# A heavy- and light-chain walk across a chromo domain protein

The target is a chromo domain-containing protein from Steinernema.

Target sequence: MSDVYVVEEVLDKREREGKVEYFLKWVGFDDSENTWEPAENIDDDLITQFEIRHELNARKRKDSNSAPHPTGLERGLVPEKILGASKELGDTLFLVKYEDSENLDLVPIQEVFNKSPMIVFEFYEKYIPNHP

Starting antibody Fv, numbered sequentially along each chain: VH: EVQLQESGPSLVKPSQTLSLTCSVTGDSVTSDIWSWIRKFPGNKLEYMGYIFLSGYTLYHPSLKSRISITRDTSKNQYYLQLNSVTTEDTATYYCASVKNIVWGAGTTVTVSS VL: DIVLTQSPATLSVTPGDSVSLSCRASQSINKYLHWYQQKSHESPRLLIKYATTLASGIPSRFSGSGSGTDFTLSINSVETEDFGMYFCQQFKEGLFTFGGGTKLEIK

Co-folded model of the target and the binder:
């Protein structure tokens, strides 16, 4: 019988040899047992929660900075799909995946809707309403 | 199962404010993007604006100075307010959901002296 | 704004005829187009979503085709309940826009 190990939380992200790995806390184990794992071993919801938190924290650290990084939309990237949503900063922000890019960023709902209303509609067709 | 019903006056005088209510059943007013659409005499359809899940609104540029879309989550309703109406605002007004693609029955509003 | 041009404005047919209604967009909207039917004194009814996908409960005599700028709604063997207005609507960008409509009427 293979054991099933449950991820408690995604703590960090790194890129190694062109691949993204996530640093995981395991339910029932202390922090000395945390491991780096490839994305395919991790529940997509946990990855999304981490990426949202990661982007929110980056915004908080840069609130006093004069030049925030432009979003994929501002750089002209084509939105592919919405991975998740957050209301933590007041307005709904979407975690957006872009075509031909591994980068993700948080974009206000109105900007995503204005540029690509279709992916907003597709997100709501599969997403439980109490999360956006 | 999502159902939408418009209510409000059928006659409004020029320069007054048109106020309409959309009552939503079968879904929460905070779980979709909700819109107001109007159909003019002659069958021209026009989106007037949207209210998003966050409460953010997006309006037709020609209406931006006089339109307001709001909601009341406790009543599960959202509203249209159109200020300074003229006879050109005579239309059938629909509320509609963007996600579920469901329309209300429509309410005809005439703007006349 | 994306302008949708529907043609013809009026199409007169006999029940049993097969017809095609055109919708042309002023710029590419990929497949982001819906078709609606509106009969007298009723609200619009979704027929085709995403240019080609038949909506739930819609008879199979309706079909949609096209992508980019040119779209067609086809009705194979028109029935008496099919007479009314037909609208296309884009949802590619910003505020959604509608075509001017095609009236399908009995000859």
């Amino acid at each position: 019988m293979s054991d099933v190990y449950v991820v408690e939380e995604v703590l960090d992200k790194r890129e190694r040899e062109g691949k993204v790995e996530y640093f995981l806390k395991w339910v029932g184990f202390d922090d000395s047992e945390n491991t780096w794992e490839p994305a395919e071993n991790i529940d997509d919801d946990l990855i999304t929660q981490f990426e949202i938190r990661h982007e929110l924290n980056a915004r908080k650290r840069k609130d006093s900075n004069s030049a925030p990084h432009p979003t994929g939309l501002e750089r002209g990237l084509v939105p592919e799909k919405i991975l998740g949503a957050s209301k933590e900063l007041g307005d709904t922000l979407f975690l957006v995946k872009y075509e031909d890019s591994e980068n993700l960023d948080l974009v206000p709902i109105q900007e995503v809707f204005n540029k690509s209303p279709m992916i907003v509609f597709e997100f709501y067709e599969k997403y439980i309403p109490n999360h956006p | 199962e999502v159902q939408l019903q418009e209510s409000g006056p059928s006659l409004v005088k020029p320069s007054q404010t048109l106020s309409l209510t959309c009552s939503v059943t079968g879904d929460s007013v905070t779980s979709d993007i909700w819109s107001w659409i109007r159909k003019f005499p002659g069958n021209k359809l026009e989106y007037m604006g949207y209210i998003f899940l966050s409460g953010y609104t997006l309006y037709h540029p020609s209406l931006k100075s006089r339109i307001s879309i709001t909601r009341d989550t406790s009543k599960n309703q959202y509203y249209l307010q159109l200020n300074s109406v003229t006879t050109e605002d005579t239309a059938t007004y629909y509320c509609a959901s963007v996600k579920n693609i469901v329309w209300g029955a429509g309410t005809t509003v005439t703007v006349s002296s | 704004d994306i302008v949708l041009t529907q043609s013809p404005a009026t199409l007169s047919v006999t029940p049993g005829d097969s017809v095609s209604l055109s919708c042309r967009a002023s710029q590419s909207i990929n497949k982001y187009l819906h078709w609606y039917q509106q009969k007298s004194h009723e609200s619009p009814r979704l027929l085709i979503k995403y240019a080609t996908t038949l909506a739930s409960g819609i008879p199979s005599r309706f079909s949609g085709s096209g992508s980019g700028t040119d779209f067609t709604l086809s009705i194979n063997s028109v029935e008496t309940e099919d007479f009314g207005m037909y609208f296309c609507q884009q949802f590619k960008e910003g505020l959604f826009t509608f075509g001017g409509g095609t009236k399908l009427e009995i000859k």

Every structure and every effect described here is a likely but unverified prediction from a structural model, not a measurement.

## 1. H:L53Y + L:Y32L + L:G94F

The first mutant changes one heavy-chain residue (H:) and two light-chain residues (L:). In CDR-H2, Leu53 becomes tyrosine, trading an aliphatic side chain for an aromatic one with a hydroxyl. In CDR-L1, Tyr32 becomes leucine, the reverse kind of trade. In CDR-L3, Gly94 gains a full phenylalanine ring. The model does not settle on one placement of the parent sequence against the target, so none of the three old residues can be given a contact.

If H:L53Y + L:Y32L + L:G94F goes ahead, the parent sequence is predicted to be the better binder of the target, and it stays in place. The mutant has no reliable placement either, so the contacts do not explain the result. With three substitutions made together, the loss cannot be pinned on any one of them.

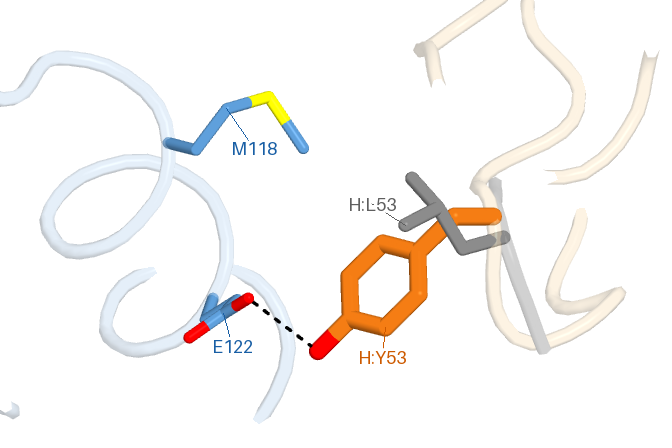
Close-up of H:L53Y near target Met118 and Glu122, with the old side chain gray, the new one orange, the target's residues blue, and the old binder laid onto the new pose. In every panel, a dashed line is a polar contact in that particular model; a bond that most other predictions lack is treated as absent in the text.

## 2. H:L58F

This mutant changes a single CDR-H2 residue, Leu58, to phenylalanine. Both side chains are nonpolar, but the new one is larger and aromatic. The old leucine has no assignable contacts, because the parent sequence still lacks a dependable pose.

Our calculations indicate that H:L58F is roughly neutral toward complex formation with the target, and the parent sequence is kept. In the mutant's model, Phe58 rests against the target's Gln110 and Phe113. One nonpolar side chain replaces another, which may be why so little changes in the prediction.

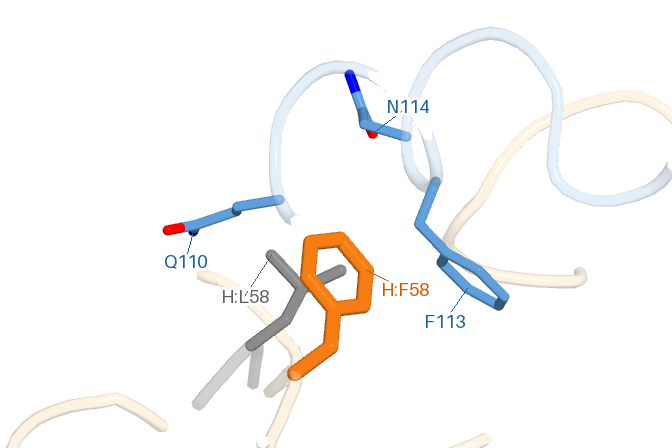
Close-up of H:L58F with target Gln110, Phe113 and Asn114.

## 3. H:Y56W

Also in CDR-H2, Tyr56 becomes tryptophan. The side chain stays aromatic but grows, and its phenol hydroxyl is replaced by an indole. What Tyr56 touches in the parent sequence is not resolved.

Due to H:Y56W, the interaction is predicted to be undermined, so the parent sequence remains. The mutant's pose is equally unsettled and shows no contact to blame. Since this is the only substitution, the effect does belong to position 56, and the added bulk is a plausible reason.

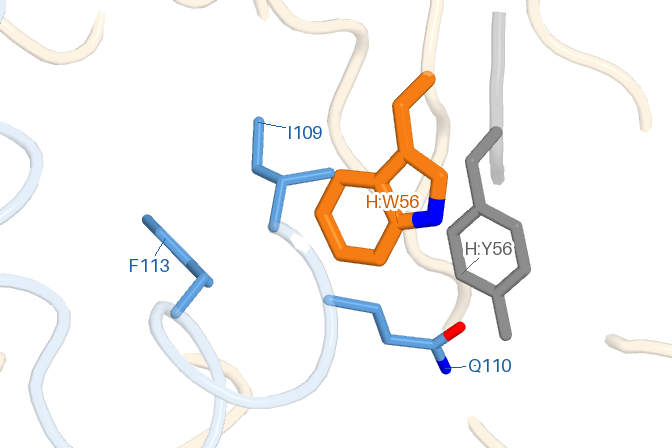
Close-up of H:Y56W with target Ile109, Gln110 and Phe113.

## 4. H:F52M + H:L58K + H:K99R

Three heavy-chain substitutions arrive together. In CDR-H2, Phe52 becomes methionine, which is flexible and nonpolar but has no ring, and Leu58 becomes lysine, which brings a positive charge. In CDR-H3, Lys99 becomes arginine, keeping the charge and changing the head group. None of the old residues has a contact that can be trusted.

If H:F52M + H:L58K + H:K99R goes ahead, the parent sequence is expected to be the better binder of the target, and it is retained. No trustworthy contacts appear in the mutant. A charge at position 58, where phenylalanine is tolerated, may contribute, but the three substitutions are not separated.

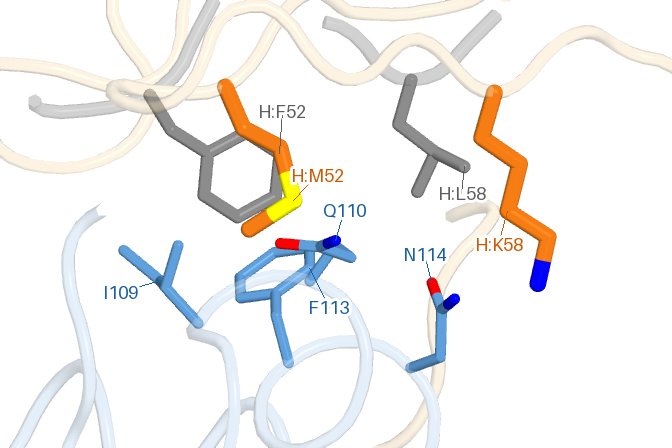
Close-up of H:F52M and H:L58K with target Ile109, Gln110, Phe113 and Asn114.

## 5. H:I33Y + H:F52S + L:F91I

Here Ile33 in CDR-H1 becomes the larger, partly polar tyrosine. Phe52 in CDR-H2 shrinks to serine, and Phe91 in CDR-L3 becomes isoleucine, which is still nonpolar but not aromatic. The parent sequence offers no firm contacts for any of them.

Our calculations indicate that H:I33Y + H:F52S + L:F91I disfavors complex formation with the target, and the parent sequence carries on. The mutant's interface is likewise undefined. Replacing Phe52 with a small polar side chain removes much nonpolar surface and could be part of the cause, though the other two substitutions may matter as much.

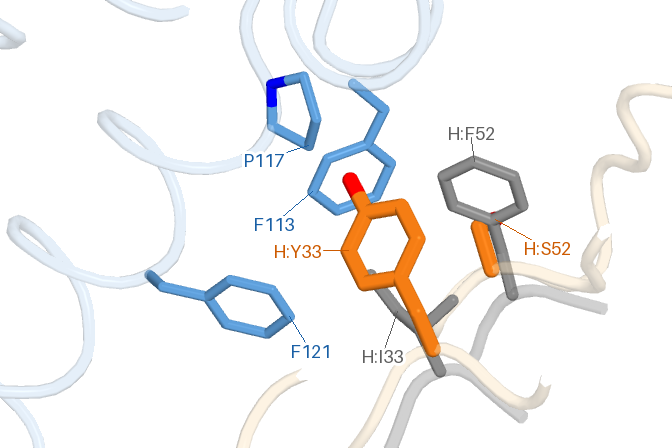
Close-up of H:I33Y and H:F52S with target Phe113, Pro117 and Phe121, the old binder laid onto the new pose.

## 6. H:Y50R

Tyr50 opens CDR-H2. In this mutant it becomes arginine, exchanging an aromatic ring for a long, positively charged chain. The model cannot say with confidence what Tyr50 contacts in the parent sequence.

Due to H:Y50R, the interaction is predicted to be undermined, and the parent sequence is unchanged. No dependable contacts replace the old ones. As a lone substitution, it ties the loss to position 50; the missing aromatic ring, the added charge, or both may be responsible.

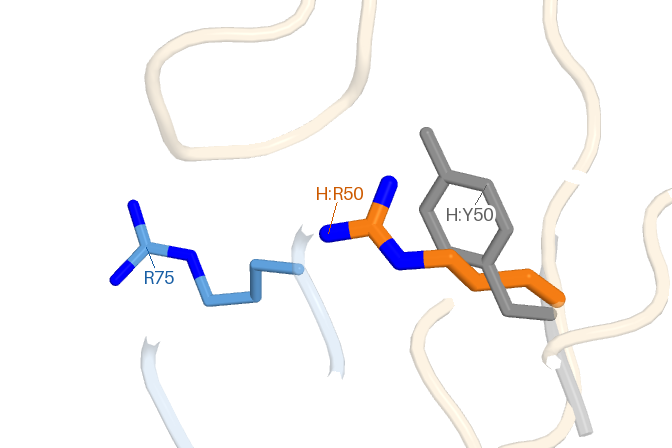
Close-up of H:Y50R with target Arg75, the old binder laid onto the new pose.

## 7. L:F91H

Phe91 in CDR-L3 becomes histidine. The new side chain keeps an aromatic ring, but a smaller and more polar one. Its predecessor's partners on the target remain unresolved.

If L:F91H goes ahead, the parent sequence is predicted to be the better binder of the target, and so it persists. The mutant again lacks a reliable pose. With nothing else altered, the loss traces to position 91, and histidine's greater polarity is a reasonable suspect.

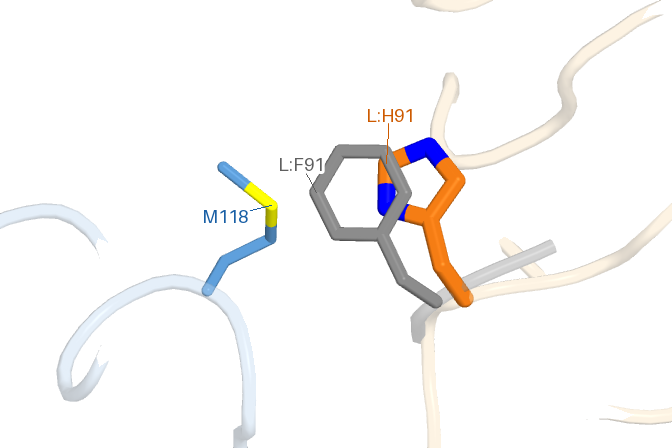
Close-up of L:F91H with target Met118.

## 8. H:S31M

Ser31 in CDR-H1 becomes methionine, so a small polar side chain gives way to a long nonpolar one. The serine has no assignable contact in the parent sequence.

Our calculations indicate that H:S31M is about neutral toward complex formation with the target, and the parent sequence is kept. The new methionine makes only slight contact with the target's Ile128. So marginal a contact fits a result with little change in either direction.

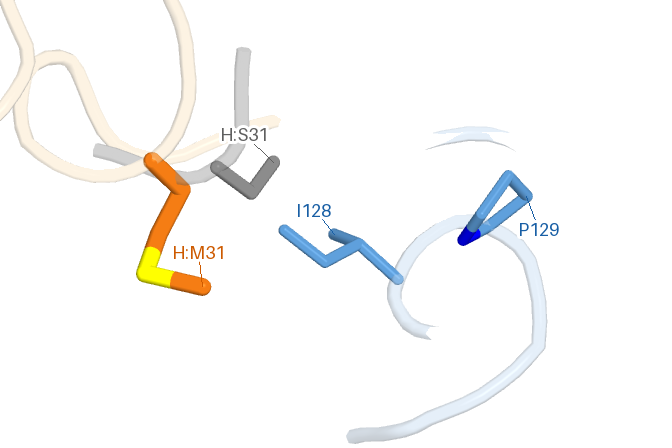
Close-up of H:S31M with target Ile128 and Pro129.

## 9. H:S31M + H:Y50M + H:K99W

The same H:S31M substitution returns with two companions. Tyr50 in CDR-H2 becomes methionine, losing its ring, and Lys99 in CDR-H3 becomes tryptophan, losing its charge and gaining a large aromatic side chain. The old residues still have no defined partners.

Due to H:S31M + H:Y50M + H:K99W, the interaction is predicted to be undermined, and the parent sequence stands. The model gives no firm contacts for the new residues. H:S31M alone is nearly neutral, so the trouble probably involves Y50M, K99W or the combination. Loss of the ring at position 50 is one candidate.

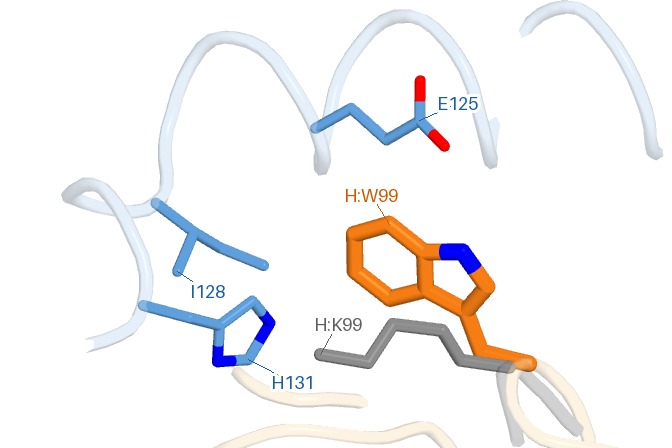
Close-up of H:K99W with target Glu125, Ile128 and His131, the old binder laid onto the new pose.

## 10. L:Y32E + L:Y50V + L:G94Q

All three substitutions lie in the light chain. Tyr32 in CDR-L1 becomes negatively charged glutamate, Tyr50 in CDR-L2 becomes the smaller, nonpolar valine, and Gly94 in CDR-L3 acquires a polar glutamine side chain. Nothing definite is known of their contacts in the parent sequence.

If L:Y32E + L:Y50V + L:G94Q goes ahead, the parent sequence is expected to be the better binder of the target, and it is not replaced. The mutant's pose is no clearer. The model does not show which substitution does the harm, or whether all three do.

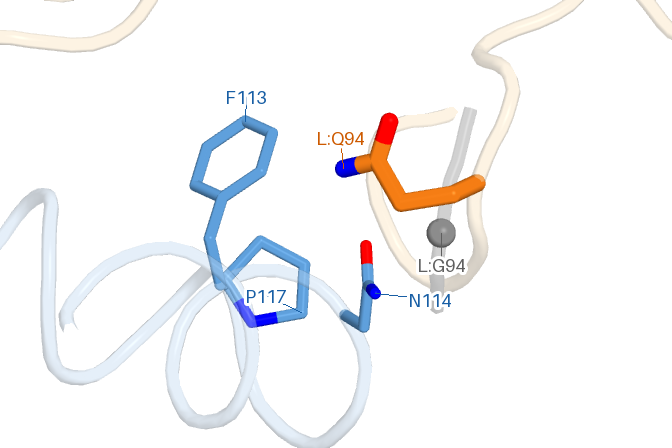
Close-up of L:G94Q with target Phe113, Asn114 and Pro117.

## 11. H:K99L

Lys99 in CDR-H3 becomes leucine, which removes a positive charge and leaves a compact nonpolar side chain. As before, the parent sequence provides no trusted contact for the lysine.

Our calculations indicate that H:K99L favors complex formation with the target, and this mutant becomes the new parent sequence. A usable pose now emerges, with Leu99 packed against the target's Phe121 and Tyr124. A nonpolar side chain suits these two aromatic neighbors better than a charged one, which is the likely reason for the gain.

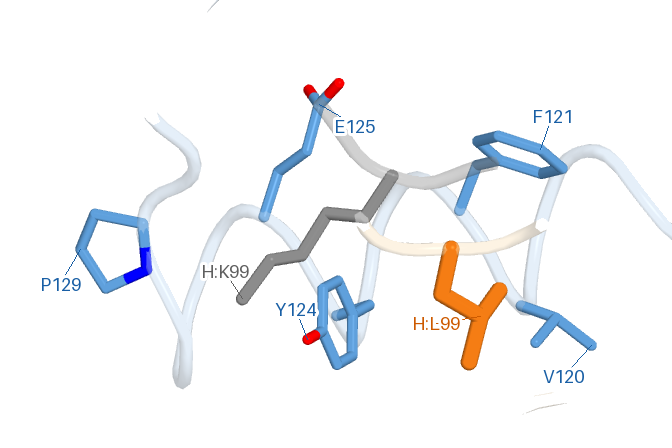
Close-up of H:K99L with target Val120, Phe121, Tyr124, Glu125 and Pro129.

## 12. H:Y56S

With Leu99 in place, CDR-H2 position 56 is revisited. Tyr56, which lies against the target's Gln110 in the parent sequence, becomes serine, a much smaller side chain that keeps a hydroxyl.

Due to H:Y56S, the interaction is predicted to be reinforced, and the substitution is carried forward. Ser56 hydrogen-bonds to Gln110. Elsewhere, H:Leu53 now packs on Tyr124 and H:Ser54 on Thr92, while H:Ile33 loses Ile109, H:Ile101 loses Phe121 and L:Tyr50 loses its packing on Glu125. The binder therefore seems to resettle slightly, and a small polar residue beside a polar glutamine is a plausible source of the benefit.

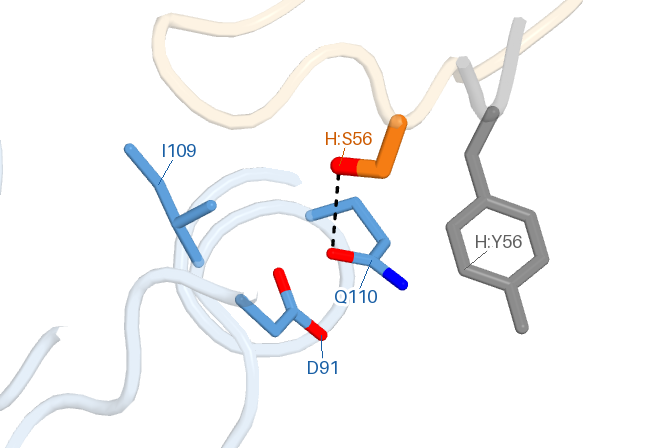
Close-up of H:Y56S with target Asp91, Ile109 and Gln110.

## 13. L:F91I

Phe91 in CDR-L3 becomes isoleucine, this time alone. In the parent sequence, the phenylalanine packs on the target's Phe121.

If L:F91I goes ahead, the parent sequence is predicted to be roughly matched as a binder of the target, and it keeps its phenylalanine. Ile91 packs on the same Phe121. Preserving a nonpolar contact probably explains the small effect, and it is consistent with the poorer prediction for the more polar histidine.

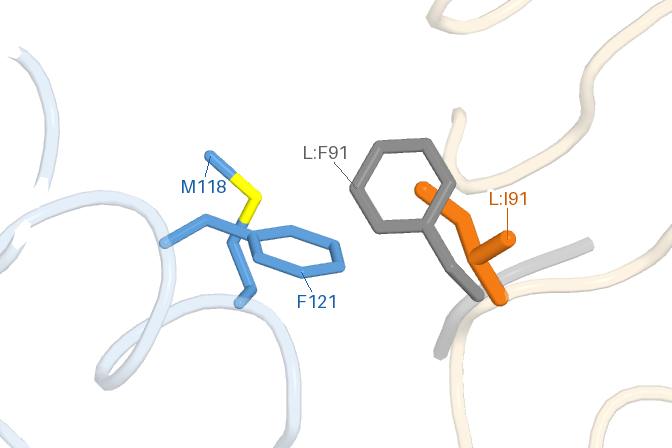
Close-up of L:F91I with target Met118 and Phe121.

## 14. L:S56P

Ser56 in CDR-L2 becomes proline, replacing a small polar side chain with a nonpolar ring. The serine has no lasting contact with the target.

Our calculations indicate that L:S56P is close to neutral toward complex formation with the target, and the parent sequence is retained. Pro56 does pack on the target's Pro132, but this added nonpolar contact brings no clear predicted advantage.

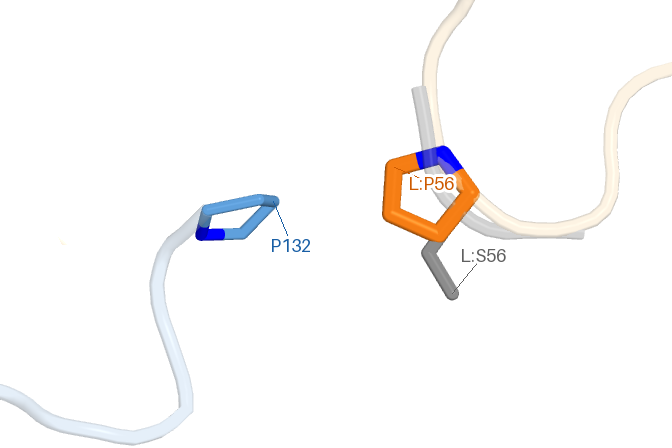
Close-up of L:S56P with target Pro132.

## 15. L:K92Q

Lys92 in CDR-L3 becomes glutamine, which removes a positive charge but keeps a polar side chain. The lysine only grazes the target's Lys115, Ser116 and Pro117.

Due to L:K92Q, the interaction is predicted to be largely undisturbed, and the parent sequence continues. Gln92 makes similarly light contact with Lys115, Pro117 and Met118, while L:Lys49 gains packing on Pro132. Removing a positive charge near Lys115 might be expected to help, yet the prediction shows no clear gain, perhaps because the contact is so slight.

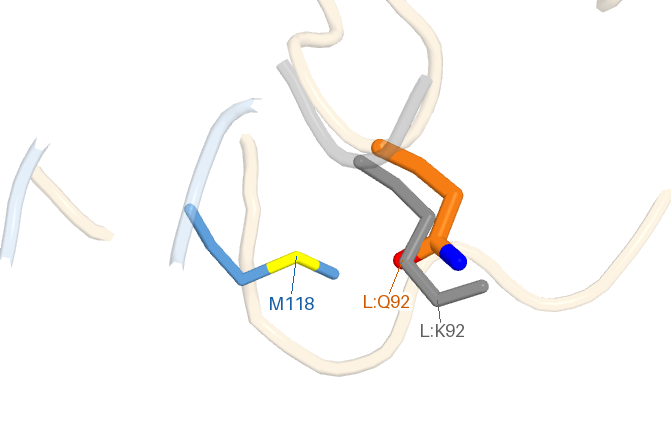
Close-up of L:K92Q with target Met118.

## 16. H:S54G + L:Y50V + L:E93D

In CDR-H2, Ser54, which packs on the target's Asp91 and Thr92, becomes glycine and loses its side chain. In CDR-L2, Tyr50, which hydrogen-bonds to Glu125, becomes valine. In CDR-L3, Glu93, which lightly touches Asn114 and Pro117, becomes aspartate, with the same charge on a shorter chain.

If H:S54G + L:Y50V + L:E93D goes ahead, the parent sequence is predicted to be outperformed as a binder of the target, and all three substitutions are adopted. Gly54 makes a backbone hydrogen bond to Asp91, and H:Ser56 now bonds to Asp91 through both backbone and side chain. Val50 has no steady contact. Asp93 lightly touches Phe113, Asn114, Lys115 and Pro117, and L:Phe91 adds packing on Met118. The new hydrogen bonds to Asp91 may account for the gain, but the three contributions cannot be separated.

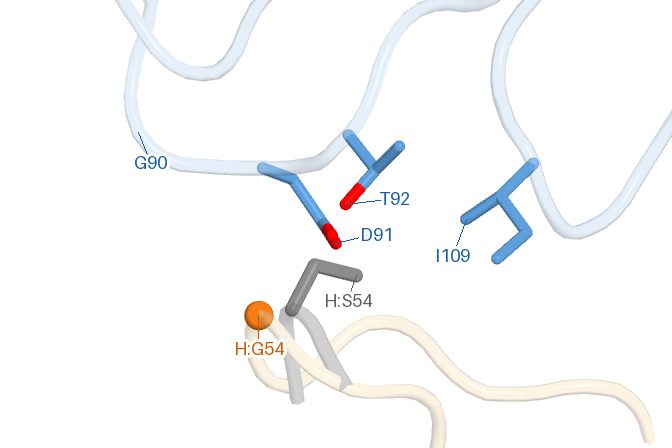
Close-up of H:S54G with target Gly90, Asp91, Thr92 and Ile109.

## The final design

The overall best design carries H:S54G, H:Y56S, H:K99L, L:Y50V and L:E93D. It is predicted to be a far better binder than the starting antibody, with moderate confidence in its modelled interface.

Final antibody Fv: VH: EVQLQESGPSLVKPSQTLSLTCSVTGDSVTSDIWSWIRKFPGNKLEYMGYIFLGGSTLYHPSLKSRISITRDTSKNQYYLQLNSVTTEDTATYYCASVLNIVWGAGTTVTVSS VL: DIVLTQSPATLSVTPGDSVSLSCRASQSINKYLHWYQQKSHESPRLLIKVATTLASGIPSRFSGSGSGTDFTLSINSVETEDFGMYFCQQFKDGLFTFGGGTKLEIK

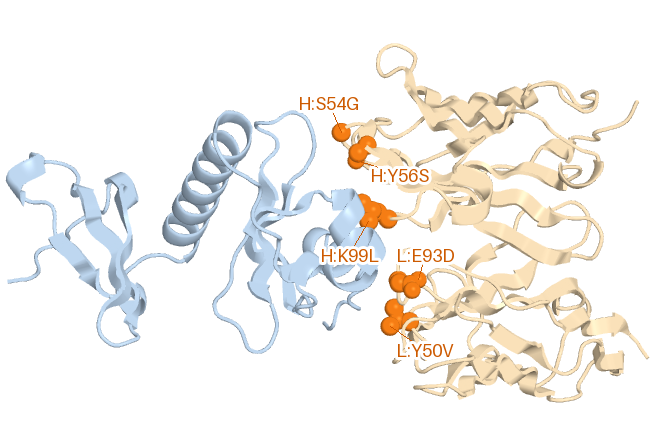
The whole final complex, with the target pale blue, the binder pale orange, and the side chains that differ from the start shown as orange spheres.

## What this target wants from a binder

The predictions favor a nonpolar heavy-chain surface against the target's helices. In the final model, H:Ile33, Tyr50, Phe52, Leu58 and Val98 all pack on Phe113, while H:Leu53 and Leu99 reach Tyr124. Position 99 favors leucine over the original lysine; arginine and tryptophan appear only in weaker combinations, so neither is judged on its own. Position 50 favors its tyrosine, since arginine alone is predicted to weaken binding. Position 58 accepts leucine or phenylalanine, while lysine is doubtful. Phe52 is best kept, although its replacements were never tested alone.

The polar edge, formed by Asp91 and Gln110, calls for something different. Position 56 favors a small hydroxyl-bearing serine, and tryptophan there is predicted to be harmful. Glycine at position 54 is compatible with a backbone hydrogen bond to Asp91, though its separate value is unknown.

On the light chain, position 91 favors a nonpolar side chain facing Met118 and Phe121: phenylalanine and isoleucine are nearly equivalent, and histidine is worse. Gly94 pairs backbone to backbone with Asn114, and both mutants that replace it are predicted to be weaker, though always alongside other changes. Tyr32 packs on Met118 and carries the same caveat. Position 50 tolerates valine in the final combination, despite the lost hydrogen bond to Glu125.

Overall, the predictions favor nonpolar side chains over the helices and small polar ones beside Asp91 and Gln110. They advise against placing charge or extra polarity in the nonpolar patch, or bulk at heavy-chain position 56.